Interviewer: The target is a dihydroneopterin aldolase/epimerase domain-containing protein from candidate phyla bacteria: MLTISGIKLYTNIGISEEERKEKREIDADVSIDADNFVDLKEVYSLIKDTVEGSAYTLIEDVAKRLLSVLVDVYKPNTLTVKVRKPNPPIGGRVDYIECELVYRGDTKTPNL

The starting binder is a nanobody, numbered sequentially and not by an antibody scheme: EVQLVESGGGLVQAGGSLRLSCVASGIDIDSRAMAWYRQPPGNERDWVATIFRKSRQYADSVKGRFTVSRDNAKNTLYLQMNSLEPEDTATYYCWDVRHEIWGQGTLVTVSS

Co-folded model of the target and the binder:
């Protein structure tokens, strides 16, 4: 089990087009368990390219995209992705909102 | 606009070799996770190999026989296929993981 925590990312994210004109800071954690070798420098660069190379509406969309890309590249046994957006516009003072997604590759071979 | 164009398919005898090419335009494959998939006649698409940076992953059915590589100067992805078997008969596609874009495919037929 290998984990990269507190990954700082800058991406165009927001519900409106105006919000997506500026890059905003979001954070991510990724935990990966795979049978084959996993180079954390490669994982980090793939995360940066995936998130910072696109625009997103919601942090859920970022998390889903990261999960999909990392599964496709590394074929892991398990993968956990957490994405956080600081200072969310929800009418109150909170540090961040978070989306967590989990992939499990060893749950029974997919029924087609 | 991103385009992927496969070539190098053809008819080959069992035990033979072929090298497939995928020329990309509109993206720089050096920084991308790229994959080869194949679709046998009358069947669904199967994953074959993935390349990202120094990482290579292969389906169990092709390990030791197939090698994925790239030439960044030509923006071209390769699949070297050795010791071909009739079961390798399929249309082969290259795939840009992040853009979810397919090429047109190149047909490989392996005769007994």
């Amino acid at each position: 089990m290998l984990t990269i925590s507190g990954i700082k990312l800058y991406t165009n994210i927001g519900i409106s087009e105006e919000e997506r004109k500026e890059k905003r800071e979001i954070d991510a954690d990724v935990s990966i368990d795979a049978d084959n070798f996993v180079d954390l420098k490669e994982v980090y660069s793939l995360i940066k390219d995936t998130v910072e190379g696109s625009a997103y509406t919601l942090i859920e969309d970022v998390a889903k995209r990261l999960l999909s890309v990392l599964v496709d590249v590394y074929k892991p046994n398990t993968l956990t992705v957490k994405v956080r957006k600081p200072n969310p516009p929800i009418g109150g003072r909170v540090d961040y909102i978070e989306c967590e997604l989990v992939y499990r590759g060893d749950t029974k071979t997919p029924n087609l | 606009e991103v385009q992927l164009v496969e070539s190098g398919g053809g008819l080959v005898q069992a035990g033979g070799s072929l090298r497939l090419s995928c020329v990309a335009s509109g993206i720089d494959i050096d920084s991308r996770a790229m994959a080869w998939y194949r679709q046998p006649p009358g069947n669904e698409r199967d994953w074959v190999a993935t390349i990202f940076r120094k990482s290579r992953q292969y389906a169990d059915s092709v390990k030791g026989r197939f090698t994925v590589s790239r030439d960044n100067a030509k923006n071209t992805l390769y699949l070297q296929m050795n010791s071909l078997e009739p079961e390798d008969t399929a249309t082969y596609y290259c795939w840009d993981v992040r853009h979810e874009i397919w090429g047109q495919g190149t047909l490989v037929t392996v005769s007994s």

How does it sit on the target?

Designer: The predictions cannot place it reliably. Every structure and outcome here is computed, and none of these nanobodies has been made or measured.

Interviewer: The first trial puts S31Y in the binder's CDR1 loop. What happens?

Designer: It is predicted to be damaging. Neither serine nor tyrosine gives a dependable pose, so contacts cannot explain the loss. The starting sequence remains the working design.

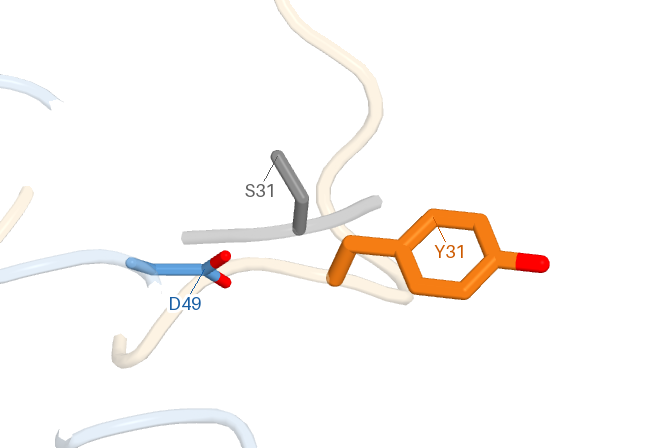
S31Y near target Asp49, with the old side chain gray, the new one orange and target residues blue. Each close-up shows one of several predicted models, with close polar atoms joined by dashes; the discussion ignores those that don't recur across predictions.

Interviewer: What about V97I and R98F together, in CDR3?

Designer: That is a predicted gain, and both enter the working design. The binder now has a defined position: Ile97 rests against target Asp72 and Val73, while Phe98 meets target Thr50 and makes a backbone hydrogen bond to target Arg65. More hydrophobic side chains may suit this helical surface, though neither edit can be credited alone.

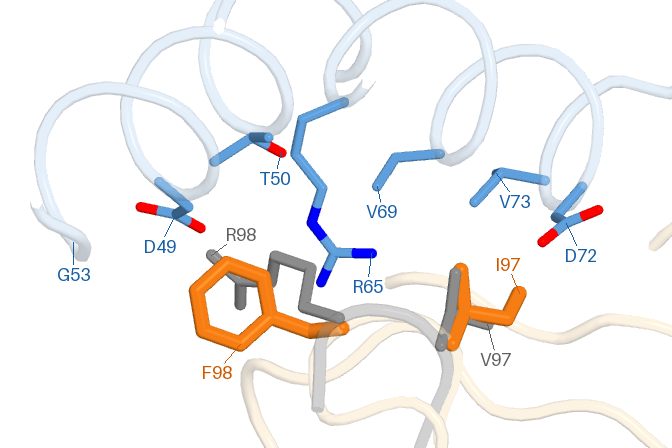
V97I and R98F with target Thr50, Arg65, Asp72 and Val73.

Interviewer: And making both acidic, with I97E and F98D?

Designer: A large predicted loss. The pose that Ile97 and Phe98 supported becomes uncertain. Carboxylates plausibly fit poorly against nonpolar surface flanked by target Asp49 and Asp72.

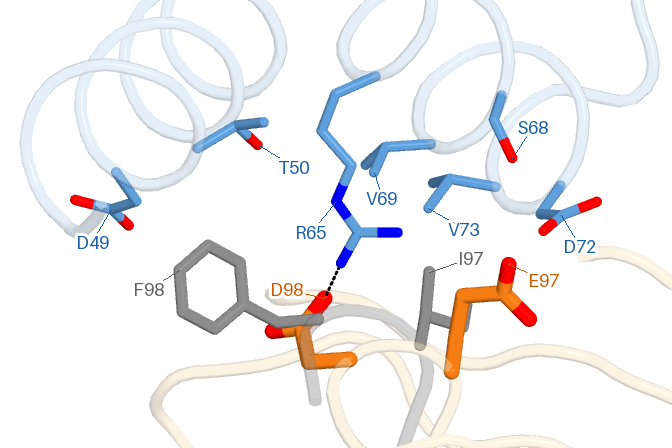
I97E and F98D with target Asp49, Arg65, Asp72 and Val73.

Interviewer: How does I97P fare?

Designer: It is predicted to be damaging, so isoleucine stays. Packing against target Asp72 and Val73 gives way to an unsettled placement. Proline has less reach and restricts the backbone, and either could matter.

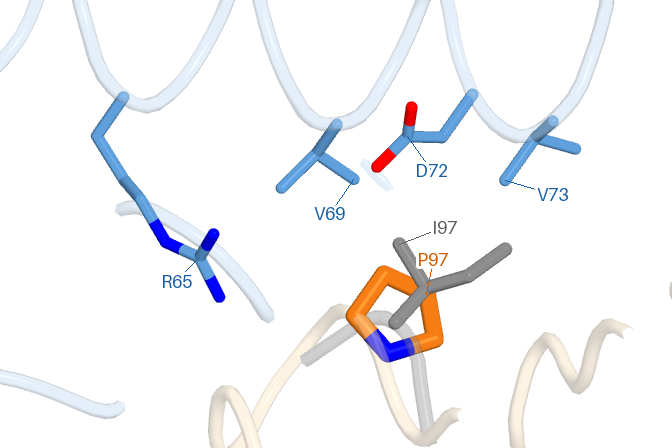
I97P with target Arg65, Val69, Asp72 and Val73.

Interviewer: What does F98V do?

Designer: It brings a large predicted gain and is kept. Val98 gives up the ring's contact with target Thr50 but retains the backbone hydrogen bond to target Arg65, and binder Ile97 gains one to the same arginine. The smaller side chain may let the loop's backbone settle more favorably.

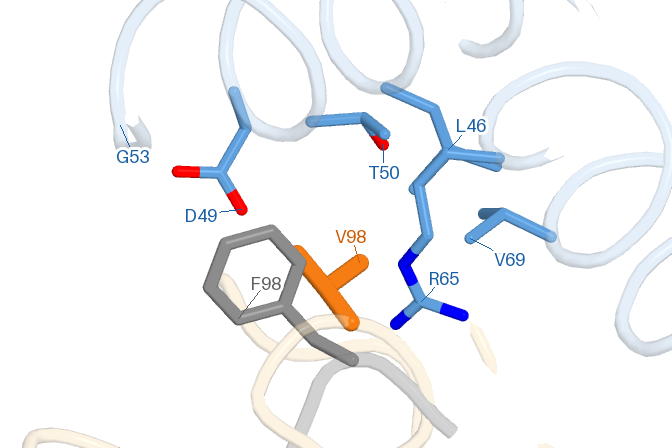
F98V with target Asp49, Thr50, Arg65 and Val69.

Interviewer: Next come K54R and S55N in CDR2, along with V98L.

Designer: They are predicted to be tolerated, with no real change, and are not adopted. Binder positions 54 and 98 keep their backbone bonds to target Glu42 and Arg65, and Leu98 adds packing against target Asp49, Thr50 and Val69. Asn55 trades serine's bond to target Glu42 for one to the target's Val73 backbone and contact with its Tyr74. Binder Thr50 loses its bond to the backbone of target Asp72, so gains and losses may cancel.

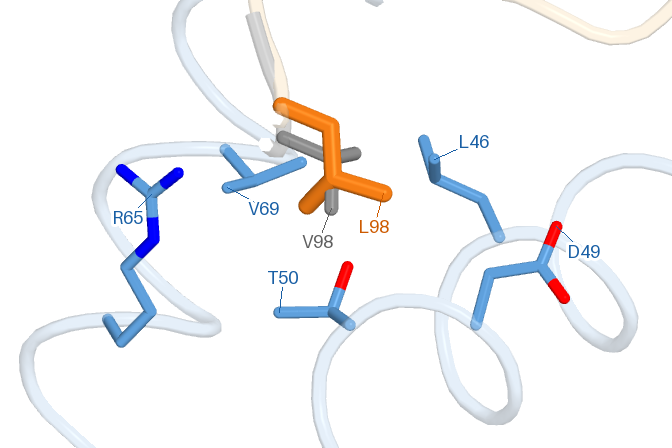
V98L with target Asp49, Thr50, Arg65 and Val69.

Interviewer: What about F52P, also in CDR2?

Designer: It is predicted to be severely damaging. Phe52 lies against target Glu42, Leu46 and Val73, and proline no longer reaches Leu46. Binder Arg53 and Ser55 gain backbone bonds to Glu42, but binder Thr50 loses its bond to target Asp72, and binder Gln57 its packing against target Lys75. The ring probably fills a hydrophobic patch and helps position its neighbors.

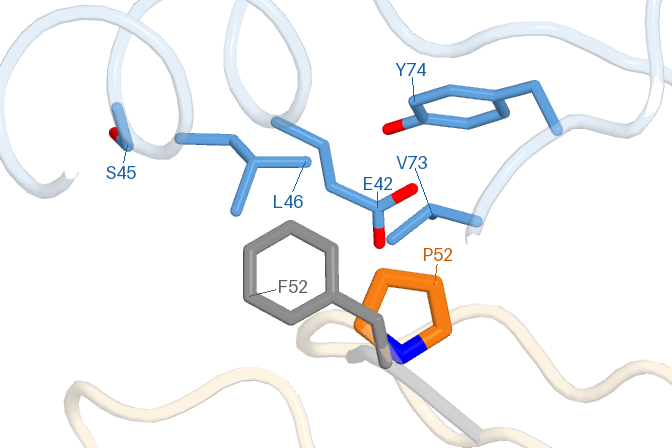
F52P with target Glu42, Leu46 and Val73.

Interviewer: And I97F, back in CDR3?

Designer: The predicted loss is large. Ile97 bonds to target Arg65 through its backbone and nestles against target Val69, Asp72 and Val73, whereas phenylalanine leaves no trustworthy pose. Both are hydrophobic, so shape seems to count too.

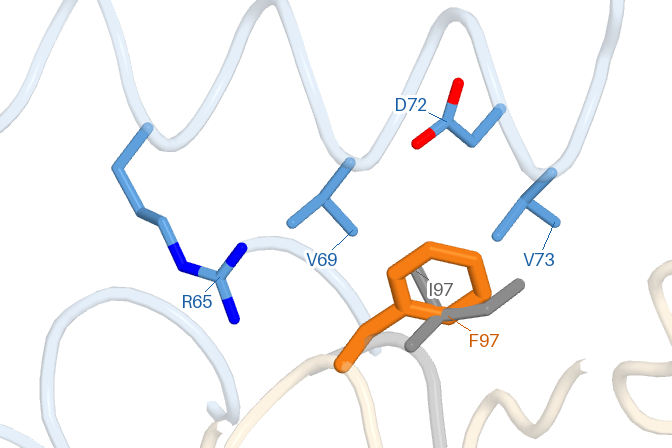
I97F with target Arg65, Val69, Asp72 and Val73.

Interviewer: What does S55N do by itself?

Designer: It is predicted to be neutral, and the working design keeps serine. The hydrogen bond to target Glu42 goes, and Asn55 touches target Tyr74 while binder Gln57 stops doing so. This looks like a reshuffling of contacts without net benefit.

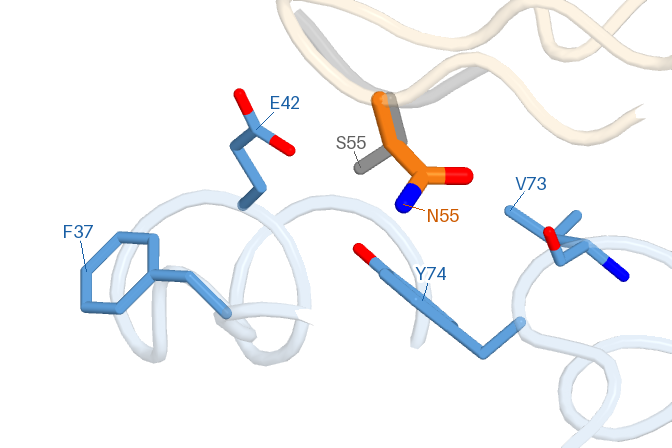
S55N with target Glu42 and Tyr74.

Interviewer: How about T50V in the binder's CDR2?

Designer: That edit is predicted to be advantageous and is carried forward. Threonine touches target Val73 and hydrogen-bonds to the backbone of target Asp72, while valine keeps only the packing. It has nearly the same shape, with a methyl replacing the hydroxyl. Perhaps that hydrogen bond does not repay the cost of taking a polar group out of water.

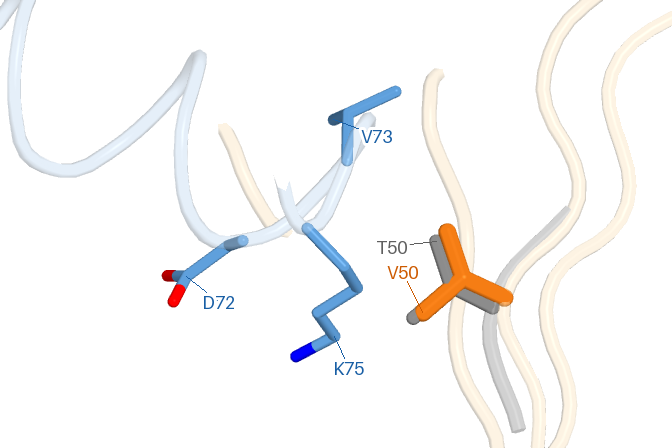
Binder T50V with target Asp72, Val73 and Lys75.

Interviewer: What follows from I97E alone?

Designer: A large predicted loss. Isoleucine's contacts with target Arg65, Asp72 and Val73 give way to no reliable arrangement. Glutamate here is enough to do harm without an acidic neighbor at 98, possibly because it puts negative charge beside Asp72.

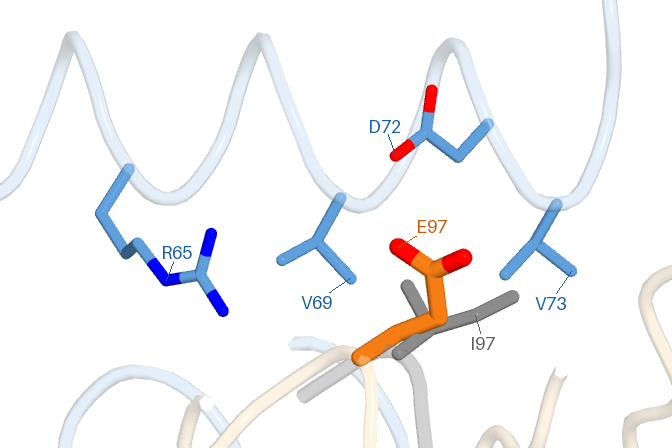
I97E with target Arg65, Asp72 and Val73.

Interviewer: Suppose F52L, R53Y and I97Y come together.

Designer: The combination is predicted to be severely damaging. Leu52 exchanges target Leu46 for Tyr74, Tyr53 touches target Glu42 as arginine does, and Tyr97 exchanges target Asp72 for Val69. Binder Ser55 and Val98 pick up contacts, but Val98 loses its bond to target Arg65, and binder Gln57 lets go of target Tyr74 and Lys75. Both loops seem disturbed, and the blame cannot be assigned to one edit.

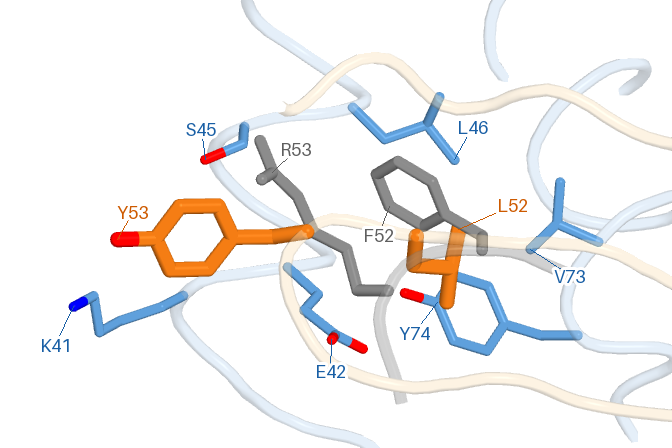
F52L and R53Y with target Glu42, Leu46, Val73 and Tyr74.

Interviewer: And F52Y, R53Y and S55R?

Designer: These are predicted to be tolerated without a gain, so the working design stands. Tyr52 preserves phenylalanine's packing, adds target Tyr74, and hydrogen-bonds to the backbone of target Glu42 and Leu46. Tyr53 still meets Glu42. Arg55 leaves Glu42 to bond with the backbone of target Phe37 and Tyr74, while binder Lys54 and Gln57 lose their bonds to Glu42 and Tyr74, respectively. The new interactions may just offset the lost ones.

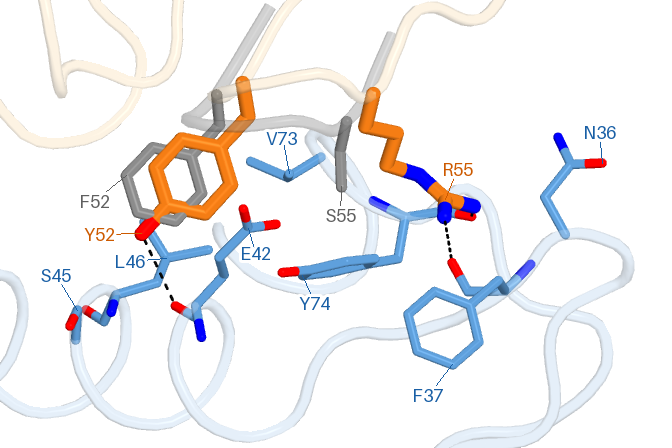
F52Y and S55R with target Phe37, Glu42, Leu46 and Tyr74.

Interviewer: What about R32S in CDR1, with R53Y and R56L in CDR2?

Designer: They give a predicted gain, and all three join the working design. The contacts do not explain it: position 53 lies against target Glu42 before and after, and positions 32 and 56 have no lasting contact either way. Three arginines go at once, so their separate effects are unknown.

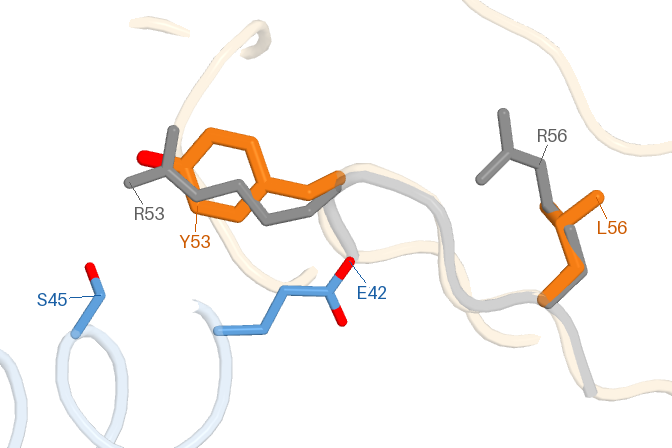
R53Y and R56L with target Glu42 and Ser45.

Interviewer: How does I97T compare?

Designer: It is a predicted loss. Threonine holds the backbone bond to target Arg65 and the contact with target Val69, but loses Asp72 and Val73, although binder Ser55 newly touches target Tyr74. Threonine branches like isoleucine, yet is probably too short and polar to cover the same patch.

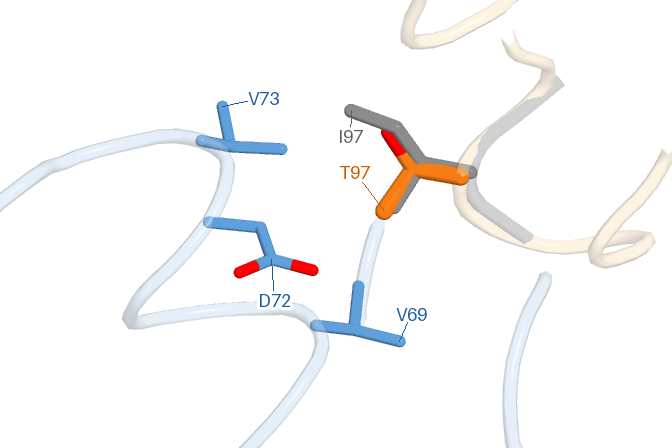
I97T with target Val69, Asp72 and Val73.

Interviewer: And I97F paired with V98Q?

Designer: The pair is predicted to be severely damaging. Phe97 retains target Arg65, Asp72 and Val73 but loses Val69. Gln98 lacks valine's backbone bond and only grazes target Asp49 and Arg65. Phenylalanine alone already gives a large predicted loss on an earlier working design, so glutamine's share is unclear.

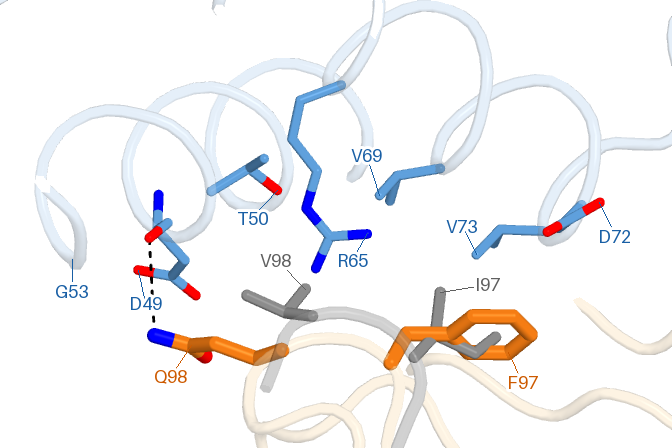
I97F and V98Q with target Asp49, Arg65, Val69, Asp72 and Val73.

Interviewer: What happens with S55R on its own?

Designer: It is predicted to be damaging, and serine stays. Arginine again swaps the bond to target Glu42 for bonds to the backbone of target Phe37 and Tyr74, and leans on Tyr74. Binder Lys54 loses its bond to Glu42, and binder Gln57 its bonds to target Asn36 and Tyr74. The long side chain appears to make its contacts at its neighbors' expense.

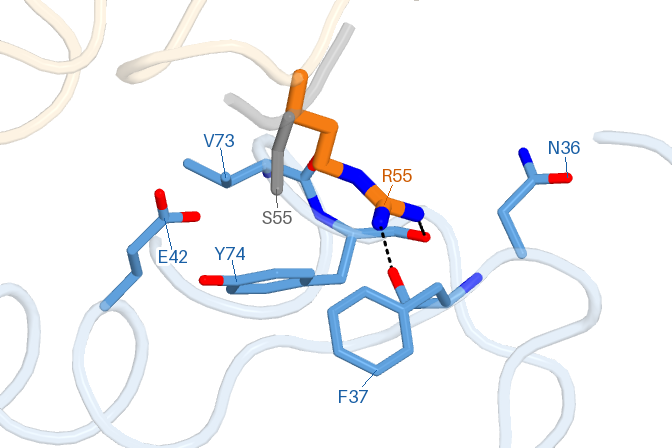
S55R with target Asn36, Phe37, Glu42 and Tyr74.

Interviewer: Which design comes out best overall?

Designer: The one carrying R32S, T50V, R53Y, R56L, V97I and R98V, a large predicted gain over the start with a confidently modelled interface: EVQLVESGGGLVQAGGSLRLSCVASGIDIDSSAMAWYRQPPGNERDWVAVIFYKSLQYADSVKGRFTVSRDNAKNTLYLQMNSLEPEDTATYYCWDIVHEIWGQGTLVTVSS

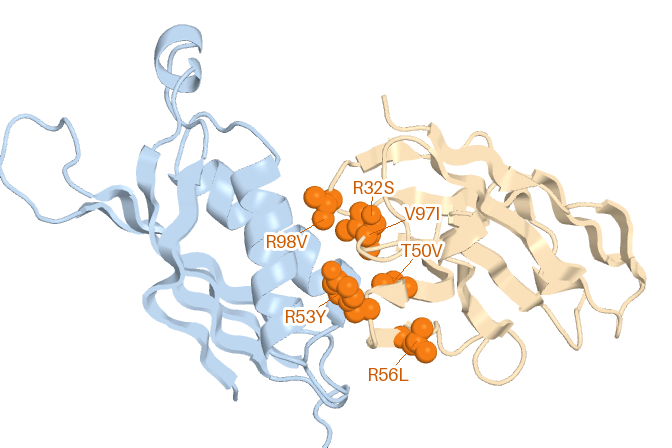
The final complex, with the target pale blue, the binder pale orange and side chains that differ from the start as orange spheres.

Interviewer: So what does this target want from a binder?

Designer: The predictions favor CDR2 and CDR3 covering the hydrophobic helical surface around target Leu46, Val69 and Val73, with polar anchors at target Glu42 and Arg65. In CDR3, that means isoleucine at 97 and a modest aliphatic residue at 98, where valine beats phenylalanine and leucine appears tolerated. Both backbones bond to Arg65, which also forms a salt bridge with binder Glu100.

In CDR2, they favor nonpolar valine at 50 and an aromatic ring at 52 that reaches target Leu46. A small polar residue at 55 fits alongside binder Tyr53 and the Lys54 backbone, which both meet Glu42. Binder Gln57 bonds to target Asn36 and Tyr74, and joins framework Trp47 against target Lys75.

They disfavor proline at 52 or 97, an acidic, small polar or aromatic residue at 97, and arginine alone at 55. A side chain that preserves the surrounding hydrogen bonds often fares better in these predictions than a larger one with more contacts of its own.